The target was a LytR/AlgR family response regulator transcription factor from Aliarcobacter, possibly a single domain of it.

Target sequence: MNLKKILQRISIYKEEKNISKKILGKVSDKIYLVETDEIFYIKADLDEIIIRTKDNFVYAKKKIGDIEEILKDKNFFRVHRSYIVNVDKIKSIKSIEQSKLEIFFNGIDEFIVSSKDGAKDFREYLDKKSI

Starting nanobody, numbered sequentially along the chain: QVQLVESGGGLVQTGDSLRLSCAASGRTSSILRMGWFRQAPGKERELVAAIRAGGGSTYYADFAKGRFTISRDNAKNMLYLRMSSLKPEDTAVYYCAAFASDGALYGDNEFNYWGQGTQVTVSS

Backbone model:
């Protein structure tokens, strides 16, 4: 096997390994495959989750704990029993009363309020990353 | 940015039917889910039924299954709860609620907009 073929195999292998995990969901009556880097946050909503992307709210029939496990190797953090945030999408974080955090994102207008325990854990996580 | 007004409550007898209505106004396009809650005296507020704003997917508490029907008229921005086979234990204040994707998002399957409630009383 010549060097050119070896380099092609390495490039294909890296591309396969870089395949983003995709989450199947719905927007209205259309099926949507959500790339993890499109996600701002995930909300538990009764028996479903809502995945927030730039322009959409994507519904999936999953428990928030299961999606947390799927995303464990990505820069996602559970800041509330009902919310997982994409740390890479955070614009700013504001400390508020009762040791909670307000979490703001680039490109969407809503913001998430952590739980007290979620805020404690998230502060520890951020301290380890020298943020 | 969303206002909700309930109507249709009242005094009825065991076995009767009643339809509750909720008019939504304001930025209704931001609403993702609507629902009905109820609260009896001395009890915690509990979810009765919920529906996606675009319709289709519904959720019912166990006590409501088979007796209550949630529906929405998107053209009129109306939410309904048809209650049949009413029992004295259905006596409560019924609240219309909405989850809208705006502002501060608190957790816990929270509906962030609420009506003032409408009393339903079911006599024996």
């Amino acid at each position: 096997m010549n060097l050119k073929k070896i380099l092609q195999r390495i490039s294909i292998y890296k591309e396969e390994k870089n395949i983003s995990k995709k989450i199947l969901g719905k927007v209205s009556d259309k099926i949507y495959l959500v790339e993890t880097d499109e996600i701002f946050y995930i909300k538990a909503d009764l028996d479903e989750i809502i995945i927030r992307t730039k322009d959409n709210f994507v519904y999936a029939k999953k428990k928030i704990g299961d999606i947390e496990e799927i995303l464990k190797d990505k820069n996602f953090f559970r800041v509330h029993r009902s919310y997982i945030v994409n740390v890479d999408k955070i614009k700013s974080i504001k400390s508020i009363e009762q040791s909670k955090l307000e979490i703001f994102f680039n490109g969407i207008d809503e913001f998430i309020v952590s739980s007290k325990d979620g805020a404690k854990d998230f502060r520890e996580y951020l301290d380890k990353k020298s943020i | 940015q969303v206002q909700l007004v309930e109507s249709g409550g009242g005094l009825v007898q065991t076995g009767d039917s009643l339809r509750l209505s909720c008019a939504a106004s304001g930025r209704t396009s931001s609403i993702l889910r609507m629902g009905w809650f109820r609260q009896a005296p001395g009890k915690e507020r509990e979810l009765v039924a919920a529906i996606r704003a675009g319709g289709g997917s519904t959720y019912y508490a166990d006590f409501a299954k088979g007796r209550f029907t949630i529906s929405r008229d998107n053209a009129k921005n109306m939410l309904y709860l048809r209650m049949s086979s009413l029992k004295p234990e259905d006596t409560a204040v019924y609240y219309c609620a909405a989850f809208a994707s705006d502002g501060a998002l608190y957790g816990d399957n929270e509906f962030n907009y609420w009506g003032q409630g409408t009393q339903v009383t079911v006599s024996s």

All structures and binding changes here were predicted by a computational model, not measured.

## Design 1: G103R/G107I

Under G103R/G107I, predicted binding was worse. Both replacements put large side chains on CDR3 glycines. Neither this design nor the start could be placed reliably on the target, so contacts offered no explanation. The start remained the baseline.

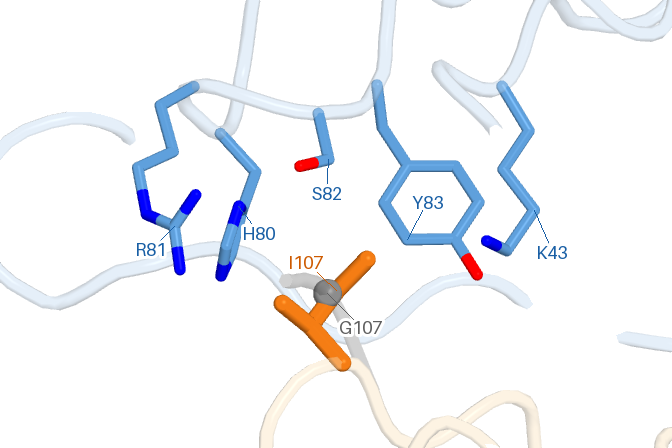
G107I near target K43, H80, R81, S82 and Y83, with the old side chain gray, the new one orange and target residues blue. Only one of the repeated predictions is pictured each time, with dashes for its possible hydrogen bonds; the text follows the consensus of the predictions, so the two can differ.

## Design 2: L105N/G107V

With L105N/G107V, the binder's modelled hold loosened. In CDR3, a hydrophobic leucine became polar and a flexible glycine became branched. The binding position was still uncertain, leaving the cause unknown, and the pair was dropped.

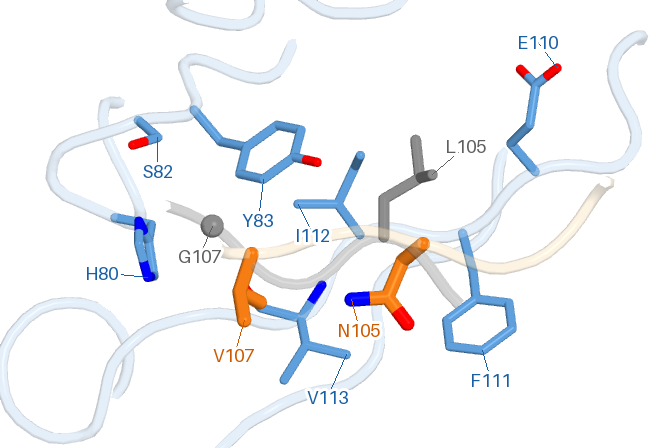
L105N/G107V near target H80, S82, Y83 and E110 to V113.

## Design 3: R52N/A53S

Given R52N/A53S, the binder was expected to bind better. A credible pose emerged, with CDR2's N52 hydrogen-bonding to target E48 and resting against target Y59, which S53 grazed. Short polar side chains may have suited this surface, though neither replacement was tested alone. This became the baseline.

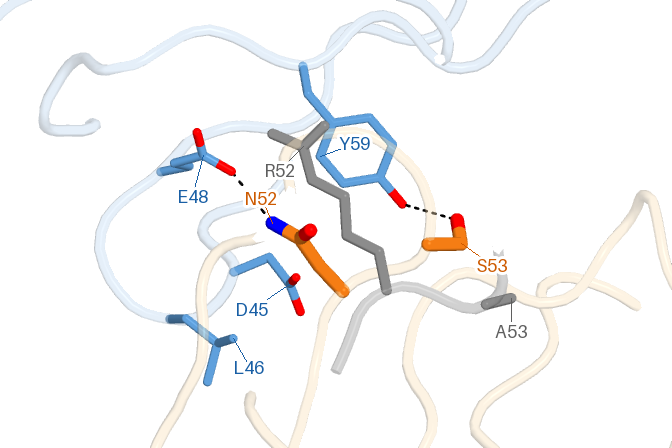
R52N/A53S with target D45, L46, E48 and Y59.

## Design 4: T58I/S101V

Under T58I/S101V, computed binding improved. In CDR2, I58 gave up threonine's faint contact with target L46. In CDR3, V101 kept serine's contact with target F57 and also reached target E110, plausibly through its larger nonpolar surface. Both replacements joined the baseline.

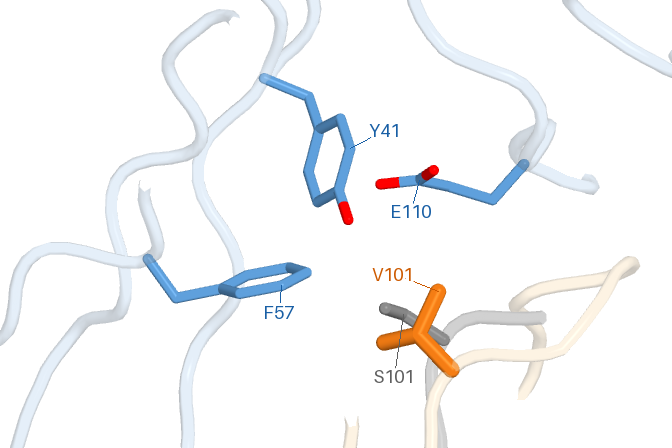
S101V with target Y41, F57 and E110.

## Design 5: V101S

With V101S, the predicted hold weakened. The restored serine still met target F57 but no longer reached target E110. Because binder I58 stayed in place, this reversal showed that valine itself contributed, probably by filling the space better. The baseline kept V101.

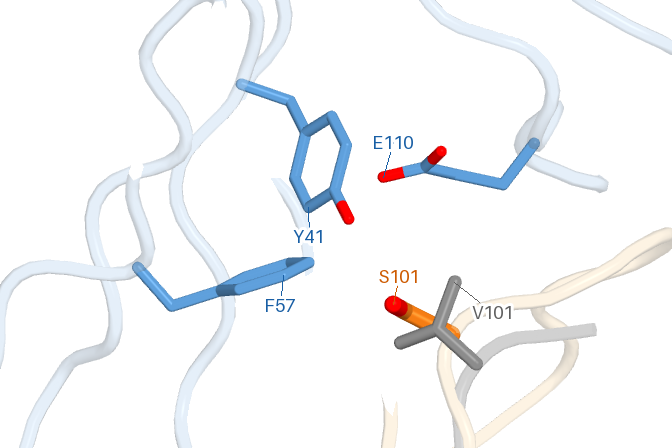
V101S with target Y41, F57 and E110.

## Design 6: N109G

Given N109G, the binder was expected to bind about as well as before. This CDR3 position traded a glancing contact with target L46 for one with target K43, suggesting that its side chain mattered little. The baseline was unchanged.

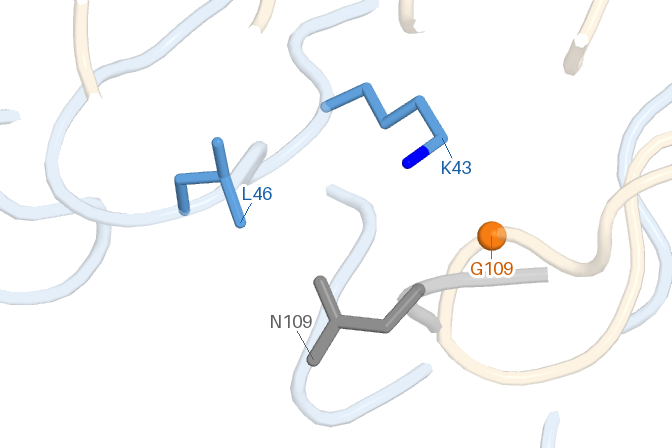
N109G with target K43 and L46.

## Design 7: G54I

Under G54I, modelled binding was worse. The CDR2 glycine had brushed target K26 and Y59, whereas isoleucine sat against target S28 and Y59. Closer contact did not explain the loss; the loop may have needed glycine's backbone freedom. G54 stayed.

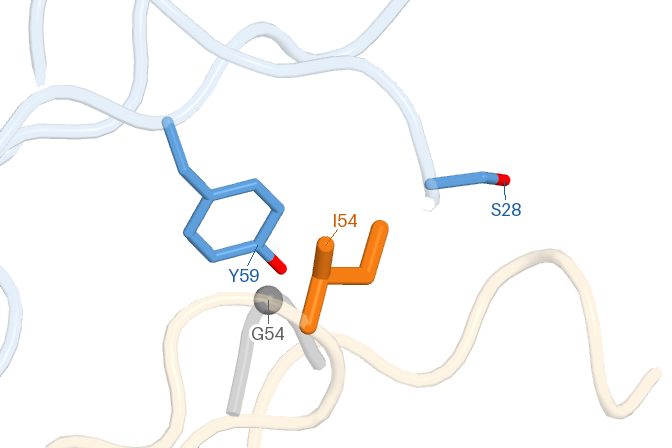
G54I with target S28 and Y59.

## Design 8: S53R/G107K

With S53R/G107K, the computed hold loosened. R53 lay against target Y59 as serine had, but K107 lost glycine's backbone hydrogen bond to target Y83 and found no stable partner.

Binder N52 shifted from target Y59 to L46, binder L32 lost its backbone hydrogen bond to target Y59, and binder S57 no longer packed against target E48. The long, positive side chains may have displaced the loops. Neither was kept.

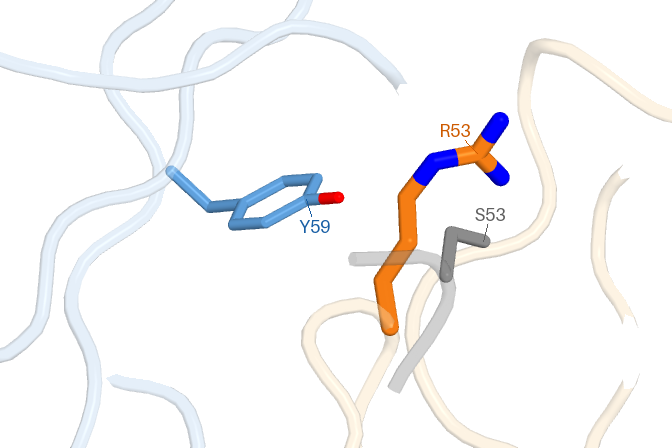
S53R with target Y59.

## Design 9: A50Q

Given A50Q, the binder was predicted to bind much as before. Glutamine, like alanine, only skimmed target L46 from CDR2. Binder R33 gained packing against that leucine while binder S57 lost it against target E48, possibly an even trade. The baseline stood.

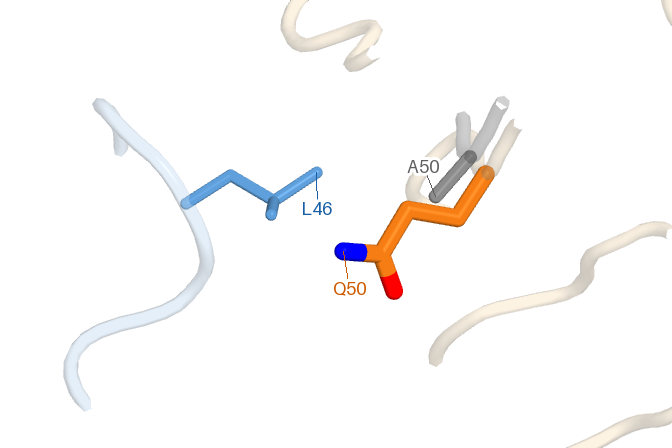
A50Q with target L46.

## Design 10: A104L/Y106E

Under A104L/Y106E, predicted binding was essentially unaffected. In CDR3, position 104 still leaned on target F111 and position 106 on target V113. These contacts survived considerable changes in size and charge, suggesting tolerant positions. The pair was not adopted.

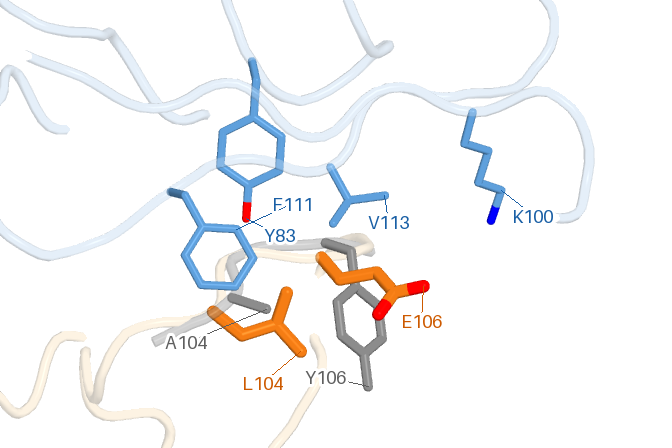
A104L/Y106E with target Y83, K100, F111 and V113.

## Design 11: L105F

With L105F, the modelled hold slackened. Leucine had nestled against target Y41, Y83 and I112 while its backbone hydrogen-bonded to the backbone of target F111 and V113. Phenylalanine retained only side-chain packing, now against V113, and binder G103 lost its backbone bond to target F111.

The rigid ring probably fitted poorly and pried CDR3 away from the target strand. L105 stayed.

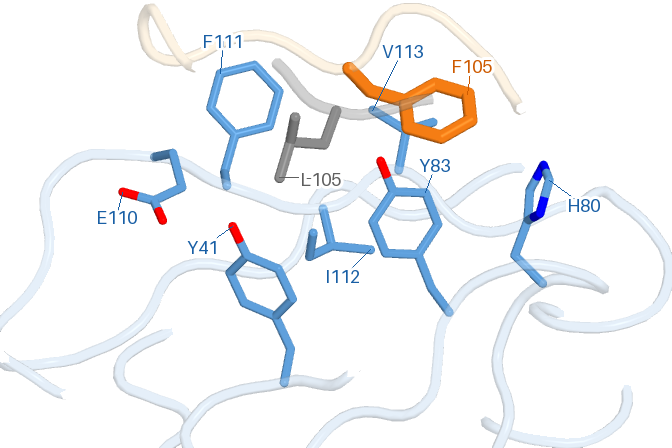
L105F with target Y41, H80, Y83 and E110 to V113.

## Design 12: R33F/V101Y

Given R33F/V101Y, the binder was expected to bind far worse. CDR1's R33 had formed a salt bridge with target D45, despite lying near the positive target K43, and V101 had rested against target F57 and E110. The new design had no dependable pose. Lost charge pairing, crowding by tyrosine or both could have been responsible. It was discarded.

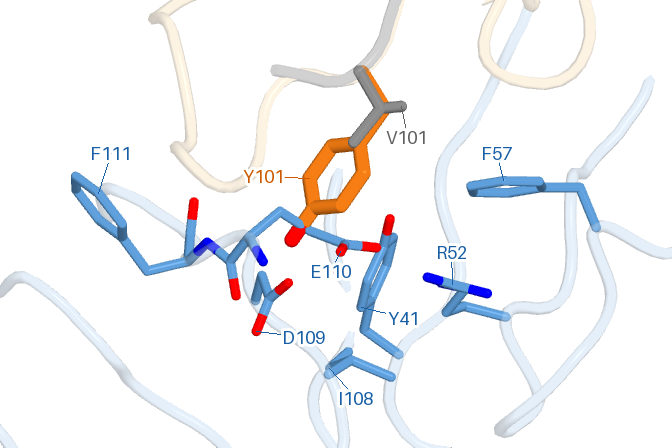
V101Y laid onto the baseline's pose, near target Y41, F57, E110 and F111.

## Design 13: S57K/Y106L

Under S57K/Y106L, computed binding was far worse. In CDR2, K57 kept serine's packing against target L46 and E48, but exchanged hydrogen bonds to target D47 and E48 for a salt bridge and packing with D47. L106 stayed against target V113 and added a backbone hydrogen bond to target H80.

Serine's short-range bonds may have been worth more than the charge pair, although the replacements were not separated. The baseline was retained.

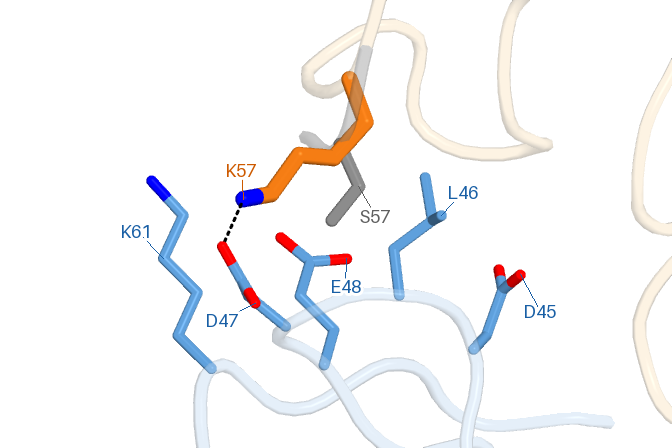
S57K with target D45, L46, D47, E48 and K61.

## Design 14: G107A

With G107A, the predicted hold tightened. Glycine's backbone had hydrogen-bonded to target Y83. Alanine's bonded instead to target H80 and the backbone of target V113, and the residue tucked against target H80, Y83 and S114. Binder S53 gained a hydrogen bond to target Y59, while binder L105 left target Y83 and binder D108 lost a salt bridge with target R81.

A methyl group probably filled a small space. Isoleucine, valine and lysine may have been too large, though each had come with another replacement. G107A entered the baseline.

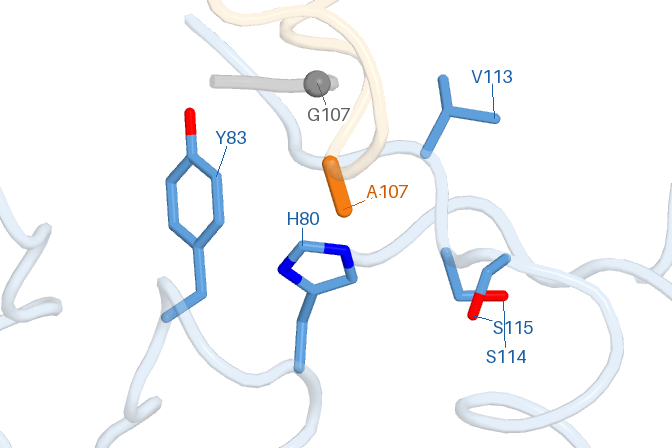
G107A with target H80, Y83, V113, S114 and S115.

## Design 15: Y59P/Y106F

Given Y59P/Y106F, the binder was expected to bind far worse. In CDR2, P59 pressed closer to target L46 than tyrosine had, and F106 stayed against target V113. Binder S53 and L105 gained packing against target Y59 and Y83, respectively. However, binder S57 lost hold of target E48, and binder A107 lost its hydrogen bond to target H80.

Proline may have distorted the backbone near S57, but its effect was not isolated. The pair was dropped.

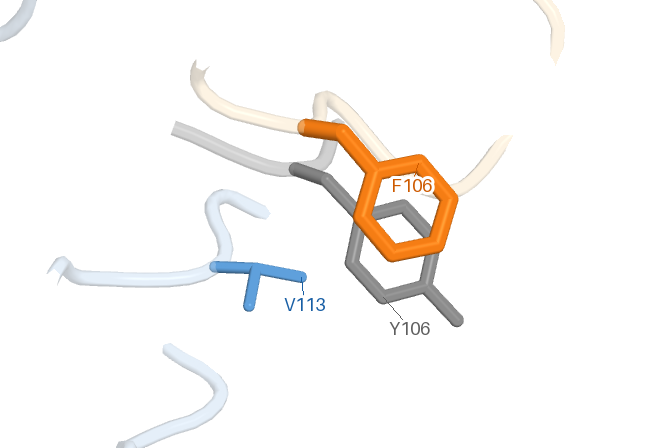
Y106F with target V113.

## What the predictions favored

Design 14 was the best overall, carrying R52N/A53S/T58I/S101V/G107A. It had a confidently modelled interface and far better predicted binding than the start.

Final sequence: QVQLVESGGGLVQTGDSLRLSCAASGRTSSILRMGWFRQAPGKERELVAAINSGGGSIYYADFAKGRFTISRDNAKNMLYLRMSSLKPEDTAVYYCAAFAVDGALYADNEFNYWGQGTQVTVSS

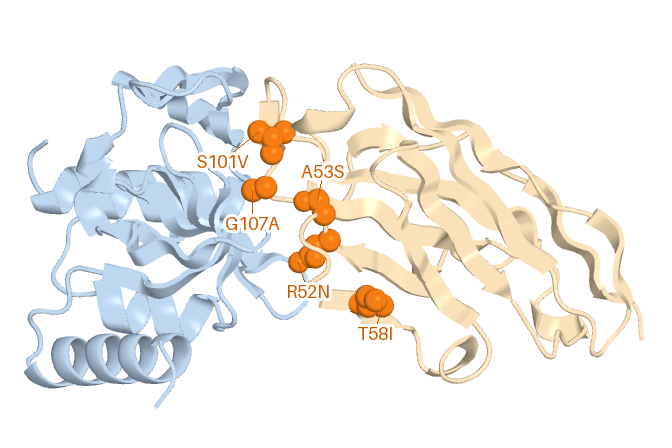
The final complex, with the target pale blue, the binder pale orange and side chains that differ from the start as orange spheres.

The predictions favored a CDR3 lying along the target's F111 to V113 strand, held by backbone hydrogen bonds from binder G103, L105 and A107. Modest nonpolar side chains suited this region: valine at 101, leucine at 105 and alanine at 107. Binder D108 hydrogen-bonded to target H80, and binder E110 paired with target K43 and S82.

In CDR2, short polar residues were preferred, with N52 and S57 bonding to the target's acidic D47/E48 patch and S53 to target Y59. In CDR1, hydrophobic L32 covered target I50 and F57, and positive R33 met target D45.

Binder positions 50, 104, 106 and 109 appeared more forgiving. The predictions argued against phenylalanine at 105, isoleucine at 54 and serine at 101. Less certainly, because they were tested only in pairs, they also disfavored large residues at 53, 57, 101, 103 and 107, proline at 59, and removal of R33's charge.